# Tuning a minibinder against a glutathione S-transferase

The starting design is a 72-residue minibinder with three helices, and its target is a glutathione S-transferase from Pseudomonadota. All structures and binding outcomes described here are computed, with none measured.

Target sequence: MLQLCGFSASNYYNKVKLAMLVKDVPFEEKLVWVDQTDAEASPLGKVPYLITPQGPLSESGVIMEYLEDRFPQSPLLPIDPYAAAKVRELVTYLELHLELVVRELYAEAFFGGKVSDNLKARQKRLVERNVAAFAKLTKFSPYLAGDMFTVADCAAIVHFPVISNACKIIYGEDPLADLPVGDYLKCMGELPAVQKVKADRKANNEAMMARARAR

Starting design: RLSDDEFLAFVRRFRELFRLIQGLDTSTRKEFLYIMYNFILDANDDDGDFDEDEVDDFFDFLEREVVRERRR

Predicted complex (target, then binder):
Amino acid sequence: MLQLCGFSASNYYNKVKLAMLVKDVPFEEKLVWVDQTDAEASPLGKVPYLITPQGPLSESGVIMEYLEDRFPQSPLLPIDPYAAAKVRELVTYLELHLELVVRELYAEAFFGGKVSDNLKARQKRLVERNVAAFAKLTKFSPYLAGDMFTVADCAAIVHFPVISNACKIIYGEDPLADLPVGDYLKCMGELPAVQKVKADRKANNEAMMARARAR
Amino acid sequence: RLSDDEFLAFVRRFRELFRLIQGLDTSTRKEFLYIMYNFILDANDDDGDFDEDEVDDFFDFLEREVVRERRR
């Protein structure tokens, strides 16, 4: 039995969870905080990580490749090598050049910290340039890479809302506004796997609130 | 779904509360931050069942909890 470890608010955790649900892979969830991770399974203390019968795997991108290799009957990559490379290119741009760039803002946007004005200015320039580049690679027809739901959609569905929210909060504007992200997310929200990820996150939040009130 | 102005007003309320929770122990503060982060995700989600009354009730609880902890 595969065990997916992480927490329900993590966009990278939910990327893998969404893929496993779409692929109809049987798995258990082990909900852990960052300070409760298994140091042997996750040497950087990050989520997600996957416990397999053969041992642990860290890094969400590595886990996605493992799931493709192990469950080839329900693919999230096209068979053609160039088409598969273009999907991986989209994920790489989205995660390295958008999400990680915007993640430098999360301490102030979401978690009560402070980000310097110099860093905010630098990240704004990077986000603007990088969204323009990313846009050239996207299809939105109706999926990010074209007519097939892929690992790029698993990433986009979980990352786009966080990117937009952080930038609206910090800069007062959505860097994704000129892309059809709103219609895309509305369409993707009709998928049962997406609905389950959202419902489970909300149920976990209700449980957290109940524990908080009981103290 | 909230408009952008409504969303930003909602988030400003959350961000004002961040300072109130700084004095709480690390575990409690982390829990409250993630509860609030989940509300931010819900507020801007077209398909989410965002419940403003539930959010308001939790904010009232947080304010009372911070006052009680400061009296210790």

The binder's second helix makes most of the contacts, running past target Phe110, Phe111, Arg201 and Met208. The first helix lies against target Lys168 and Ile169, and the third against target Met209 and Ala212. Each variant is built on and compared with the reference, meaning the best design so far.

## Y34V

Problem: Binder Tyr34 rests against target Phe7, Trp33 and Phe111. What happens with a small, branched valine here?

Solution: Predicted binding is essentially unchanged, and the reference stays. Valine leaves the aromatic cluster and meets target Met208, which may offset the loss.

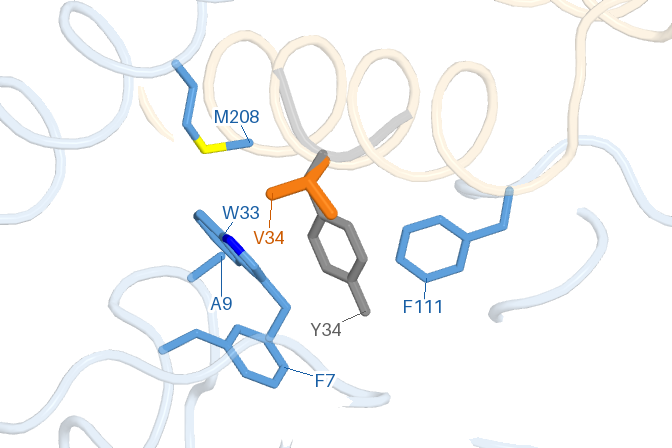
Y34V near target Phe7, Trp33, Phe111 and Met208, with the old side chain gray, the new one orange and target residues blue. The close-ups each come from a single predicted structure, whose polar contacts are dashed; the text follows the consensus of the predictions, so the two can differ.

## D4E

Problem: Binder Asp4 forms a salt bridge with target Lys168. How does a longer acid fare?

Solution: The calculation has no real preference, so Asp4 remains. Glutamate gives up the bridge and only grazes target Gly172. A new bridge between binder Asp45 and target Lys202 may compensate.

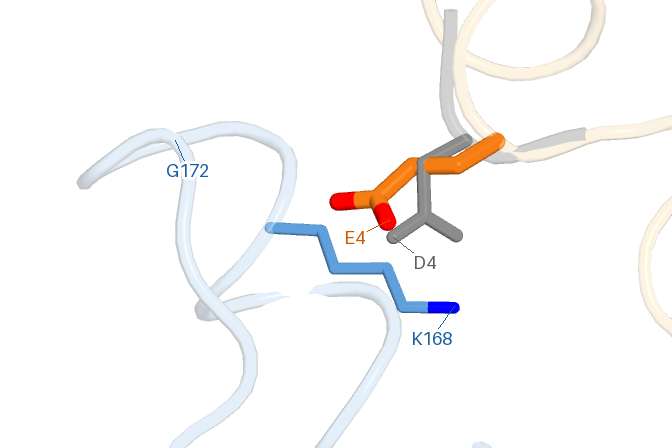
D4E with target Lys168 and Gly172.

## F18L

Problem: Binder Phe18 lies against target Phe110, Phe111 and Gly112. What does leucine do in its place?

Solution: Predicted binding is reduced, and Phe18 is kept. Leucine reaches the same residues, but a flat ring probably fits this aromatic surface better.

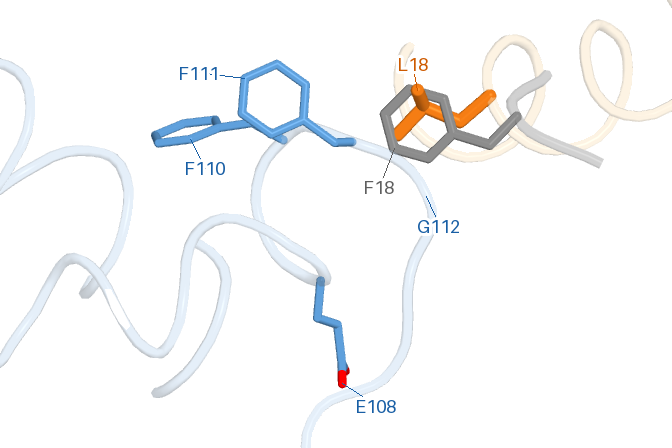
F18L beside target Phe110, Phe111 and Gly112.

## F14M

Problem: Binder Phe14 has no consistent contact with the target. What follows from changing it to methionine?

Solution: The calculation favors F14M, which enters the reference. Methionine brushes target Ala109 and Ile169. Binder Arg15 loses its bridge to target Glu108 and hydrogen-bonds to the backbone of target Ile169. The flexible side chain may let the helix settle differently.

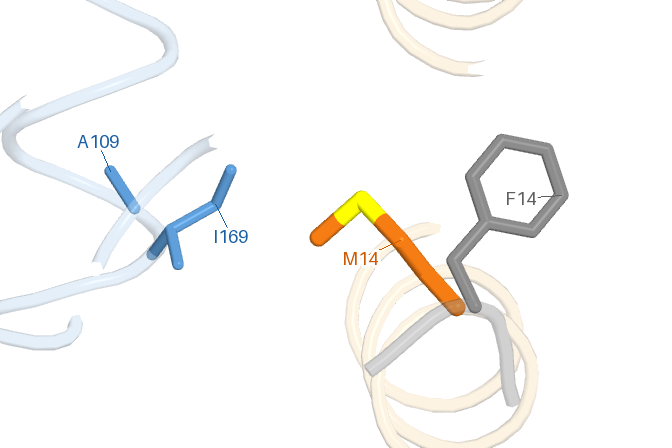
F14M with target Ala109 and Ile169.

## N44E

Problem: Binder Asn44 hydrogen-bonds to target Asn165. How does a negative charge here affect the prediction?

Solution: Predicted binding is improved, and N44E is carried forward. Glutamate forms a salt bridge with target Lys168, likely a more valuable pairing than the neutral hydrogen bond.

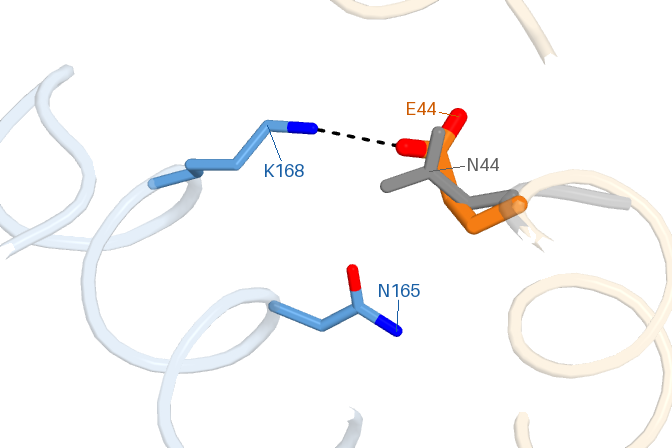
N44E with target Asn165 and Lys168.

## F61K

Problem: Binder Phe61 sits against target Met209 and Arg213. What is the effect of lysine?

Solution: F61K is strongly disfavored by the calculation and is dropped. The variant cannot be placed reliably on the target. Losing a nonpolar ring and adding positive charge near an arginine are both plausible causes.

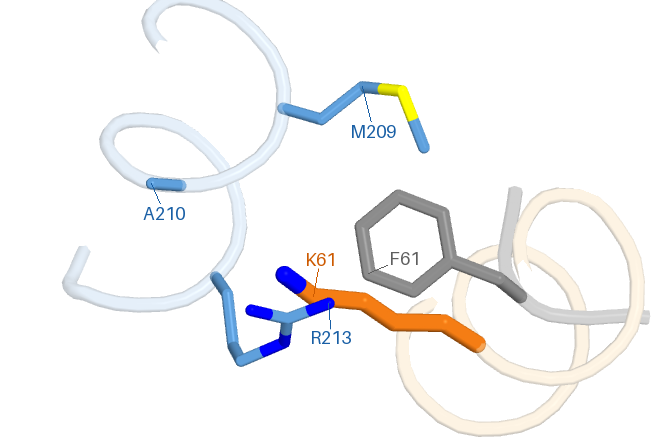
F61K overlaid on the earlier design's pose, with target Met209, Ala210 and Arg213.

## T28I and D47N

Problem: Binder Thr28 now only skims target Arg215, and binder Asp47 has no lasting target contact. How do isoleucine and asparagine, respectively, perform together?

Solution: The pair is expected to help, and both join the reference. Ile28 remains marginal. Asn47 nestles against target Lys186 and Gly189, hydrogen-bonding to the Lys186 backbone and to target Glu190. Removing a negative charge may allow this approach to an acid, though neither mutation is tested alone.

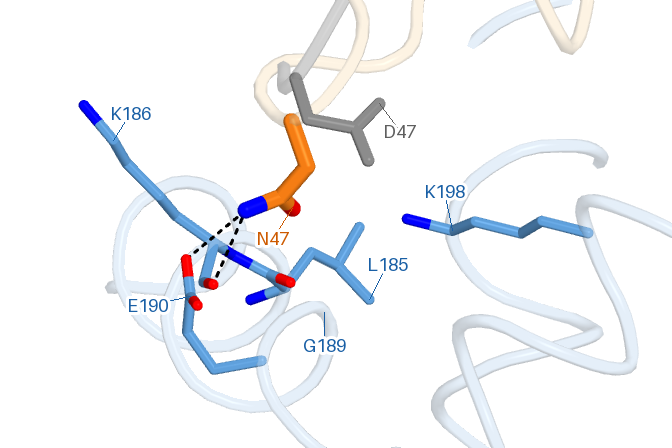
D47N near target Lys186, Gly189 and Glu190.

## I28T and E31M

Problem: Binder Ile28 grazes target Arg215, with which binder Glu31 forms a salt bridge. What if threonine returns at 28 and methionine replaces Glu31?

Solution: Predicted binding is about level, so neither is adopted. Thr28 hydrogen-bonds to target Arg215, while Met31 leans on it and on target Ala212. These contacts may balance the lost bridge.

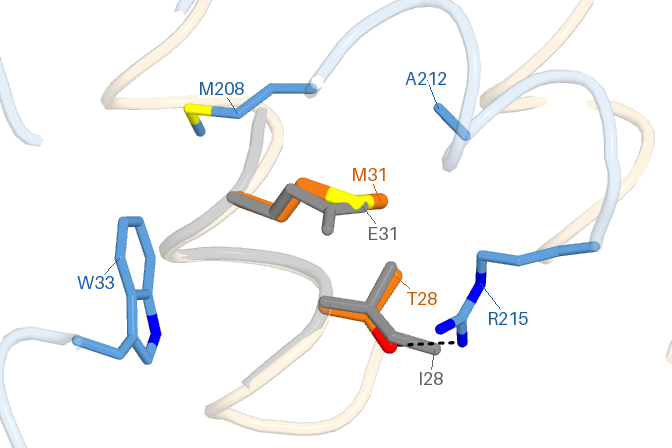
I28T and E31M near target Ala212 and Arg215.

## Y37F

Problem: Binder Tyr37 fits against target Ala9, Phe110, Phe111 and Val162. What happens without its hydroxyl?

Solution: Predicted binding is sharply reduced, and Tyr37 stays. Phenylalanine loses only target Val162 from that set, but binder Asn47 also loses its hydrogen bonds. The hydroxyl may help position the binder, although no hydrogen bond from it to the target is evident.

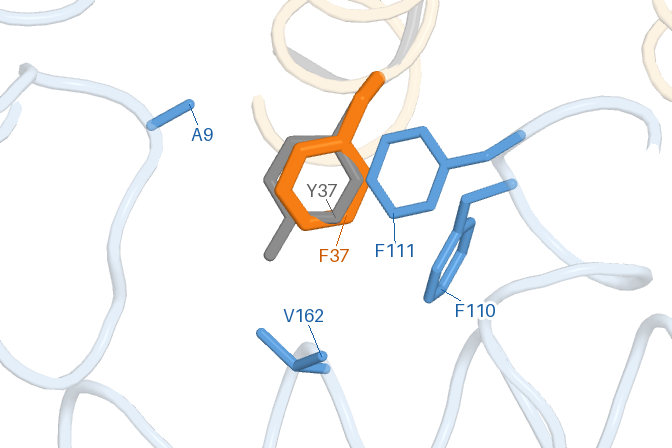
Y37F among target Ala9, Phe110, Phe111 and Val162.

## E69S and R72F

Problem: Binder Glu69 forms a salt bridge with target Arg215. Binder Arg72 hydrogen-bonds to that residue's backbone despite their like charges. How do serine at 69 and phenylalanine at 72 compare?

Solution: The pair is expected to hurt and is set aside. Neither new residue keeps a stable target contact. Releasing target Arg215 probably explains the decline, but each mutation's share is unknown.

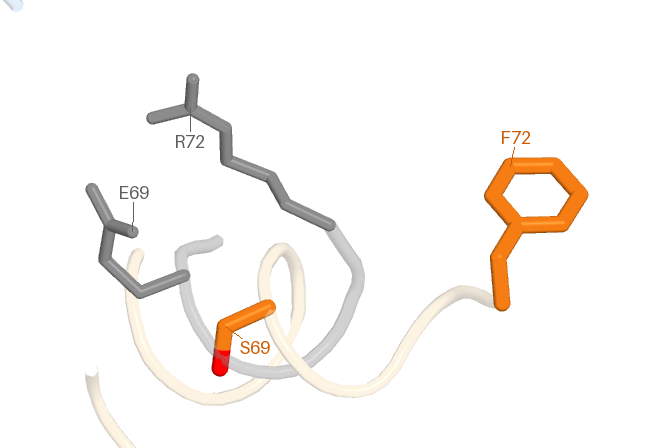
E69S and R72F, with the old binder overlaid on the new pose and no target residue near enough to draw.

## I35K and Y37K

Problem: Binder Ile35 contacts target Met208 and Met209, and its backbone hydrogen-bonds to target Asn205. Binder Tyr37 occupies the patch around target Phe110. What do lysines at both positions do?

Solution: The calculation heavily disfavors this variant, leaving the reference intact. No dependable binding pose emerges. Burying charges against nonpolar surfaces is probably costly, though the two effects cannot be separated.

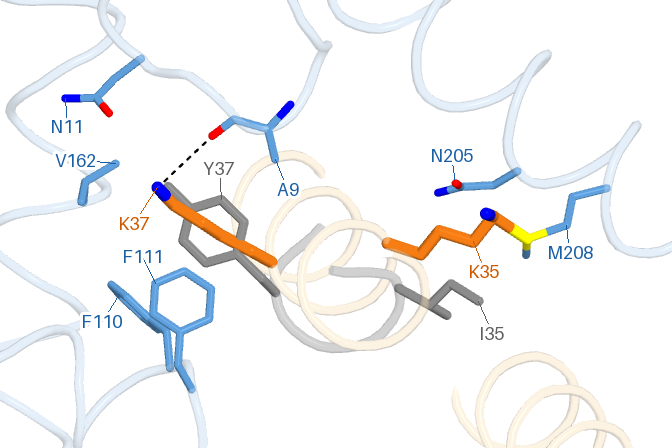
I35K and Y37K near target Phe110, Phe111, Asn205 and Met208.

## E44K

Problem: Binder Glu44 touches target Asn165 and pairs with target Lys168. What does reversing its charge do?

Solution: Predicted binding is greatly reduced, so Glu44 is retained. Lysine still touches target Asn165 but puts positive charge beside target Lys168. The order of glutamate, then asparagine, then lysine suggests that charge governs this position.

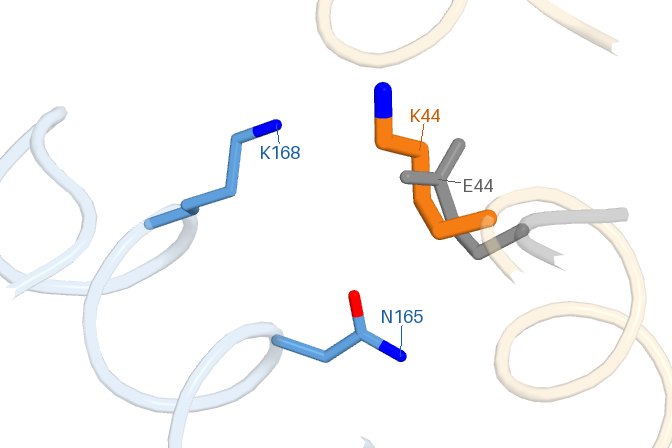
E44K with target Asn165 and Lys168.

## N38H

Problem: Binder Asn38 contacts target Ala9 and Arg201 and hydrogen-bonds to target Asn205. How does histidine fare?

Solution: N38H is disfavored by the calculation and is not kept. Histidine hydrogen-bonds to target Ser8 instead and also reaches target Met208. Its bulk may shift the binder, since binder Tyr34, Tyr37 and Asn47 each lose contact with part of the target.

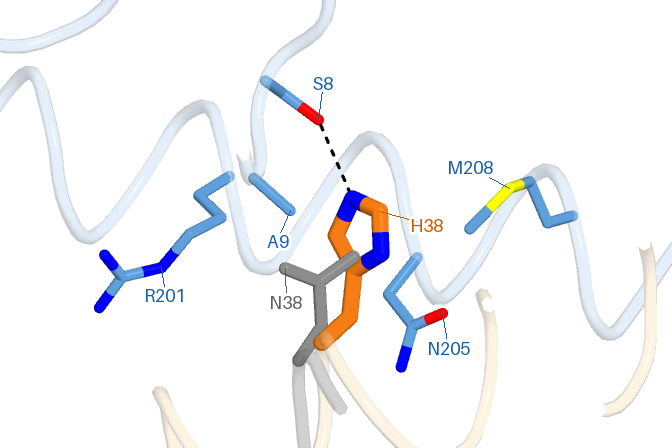
N38H among target Ser8, Ala9, Arg201, Asn205 and Met208.

## Y34F

Problem: Binder Tyr34 now touches target Phe7, Ala9, Trp33 and Phe111. What is the effect of removing this hydroxyl?

Solution: Predicted binding is effectively unchanged, and Tyr34 remains. Phenylalanine keeps the same partners. Together with the valine result, this suggests a tolerant position.

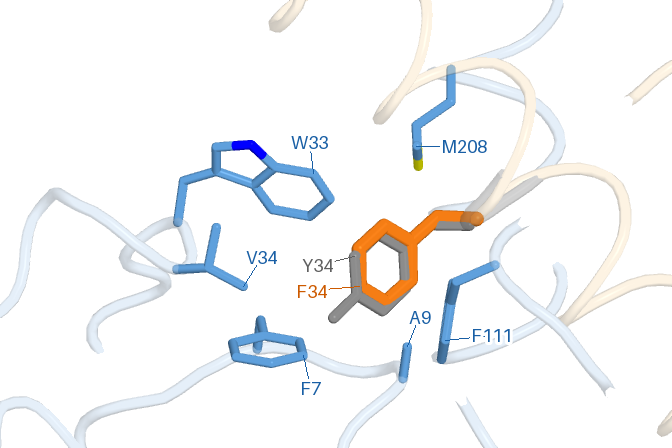
Y34F with target Phe7, Ala9, Trp33 and Phe111.

## Y37F and E65A

Problem: Binder Tyr37 contacts target Ala9, Phe110, Phe111 and Val162, while binder Glu65 rests on target Arg213. What happens with phenylalanine at 37 and alanine at 65?

Solution: The combination is expected to hurt badly and is discarded. Ala65 leaves the interface. Phe37 keeps the tyrosine's partners, yet binder Asn47 again loses its hydrogen bonds. Y37F alone gives a large predicted loss, so the role of E65A is unclear.

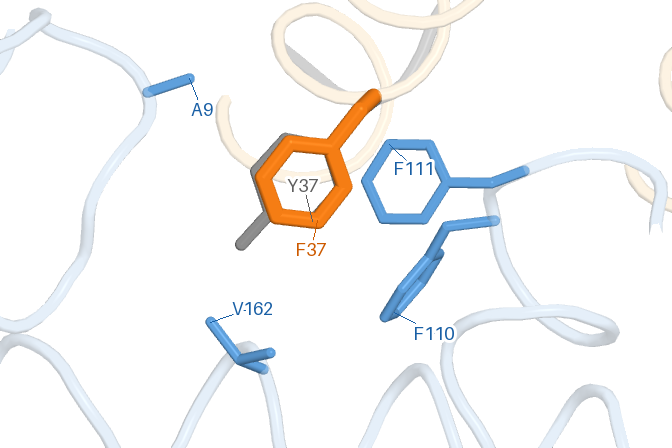
Y37F from the paired variant, with target Ala9, Phe110, Phe111 and Val162.

## F32L

Problem: Binder Phe32 makes only glancing contact with target Ala212. How does leucine compare?

Solution: Predicted binding is reduced, and the reference stands. Leucine makes the same faint contact, which does not explain the result. The ring may support the binder's own fold, since binder Met14 and Arg15 both lose touch with target Ile169.

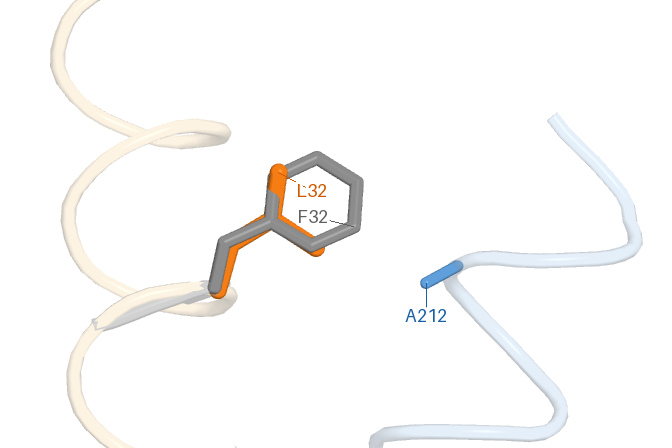
F32L with target Ala212.

## The best design

The best design carries F14M, T28I, N44E and D47N. Its predicted binding is much improved over the start, and its interface is modelled with confidence.

Final sequence: RLSDDEFLAFVRRMRELFRLIQGLDTSIRKEFLYIMYNFILDAEDDNGDFDEDEVDDFFDFLEREVVRERRR

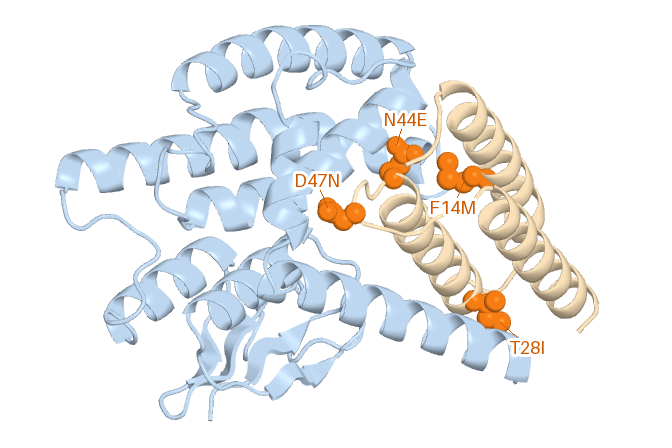
The final complex, with the target pale blue, the binder pale orange and side chains that differ from the start as orange spheres.

## What this target wants from a binder

The predictions favor a nonpolar core of contacts, with binder Tyr37 and Phe18 against the patch around target Phe110, and binder Ile35 and Phe61 against target Met209. Position 37 prefers tyrosine specifically, whereas position 34 accepts tyrosine, phenylalanine or valine. Methionine is favored over phenylalanine at 14, and phenylalanine over leucine at 18 and 32.

Around that core, the predictions favor an acid at binder position 44 facing target Lys168, and a compact asparagine at 38 facing target Asn205. Binder Asn47 near target Glu190 and binder Glu69 and Arg72 near target Arg215 also look useful, though the evidence comes from paired mutations.

The changes to avoid most, by calculation, are removing the hydroxyl at 37 and placing lysine at 44, at 61, or at 35 and 37 together.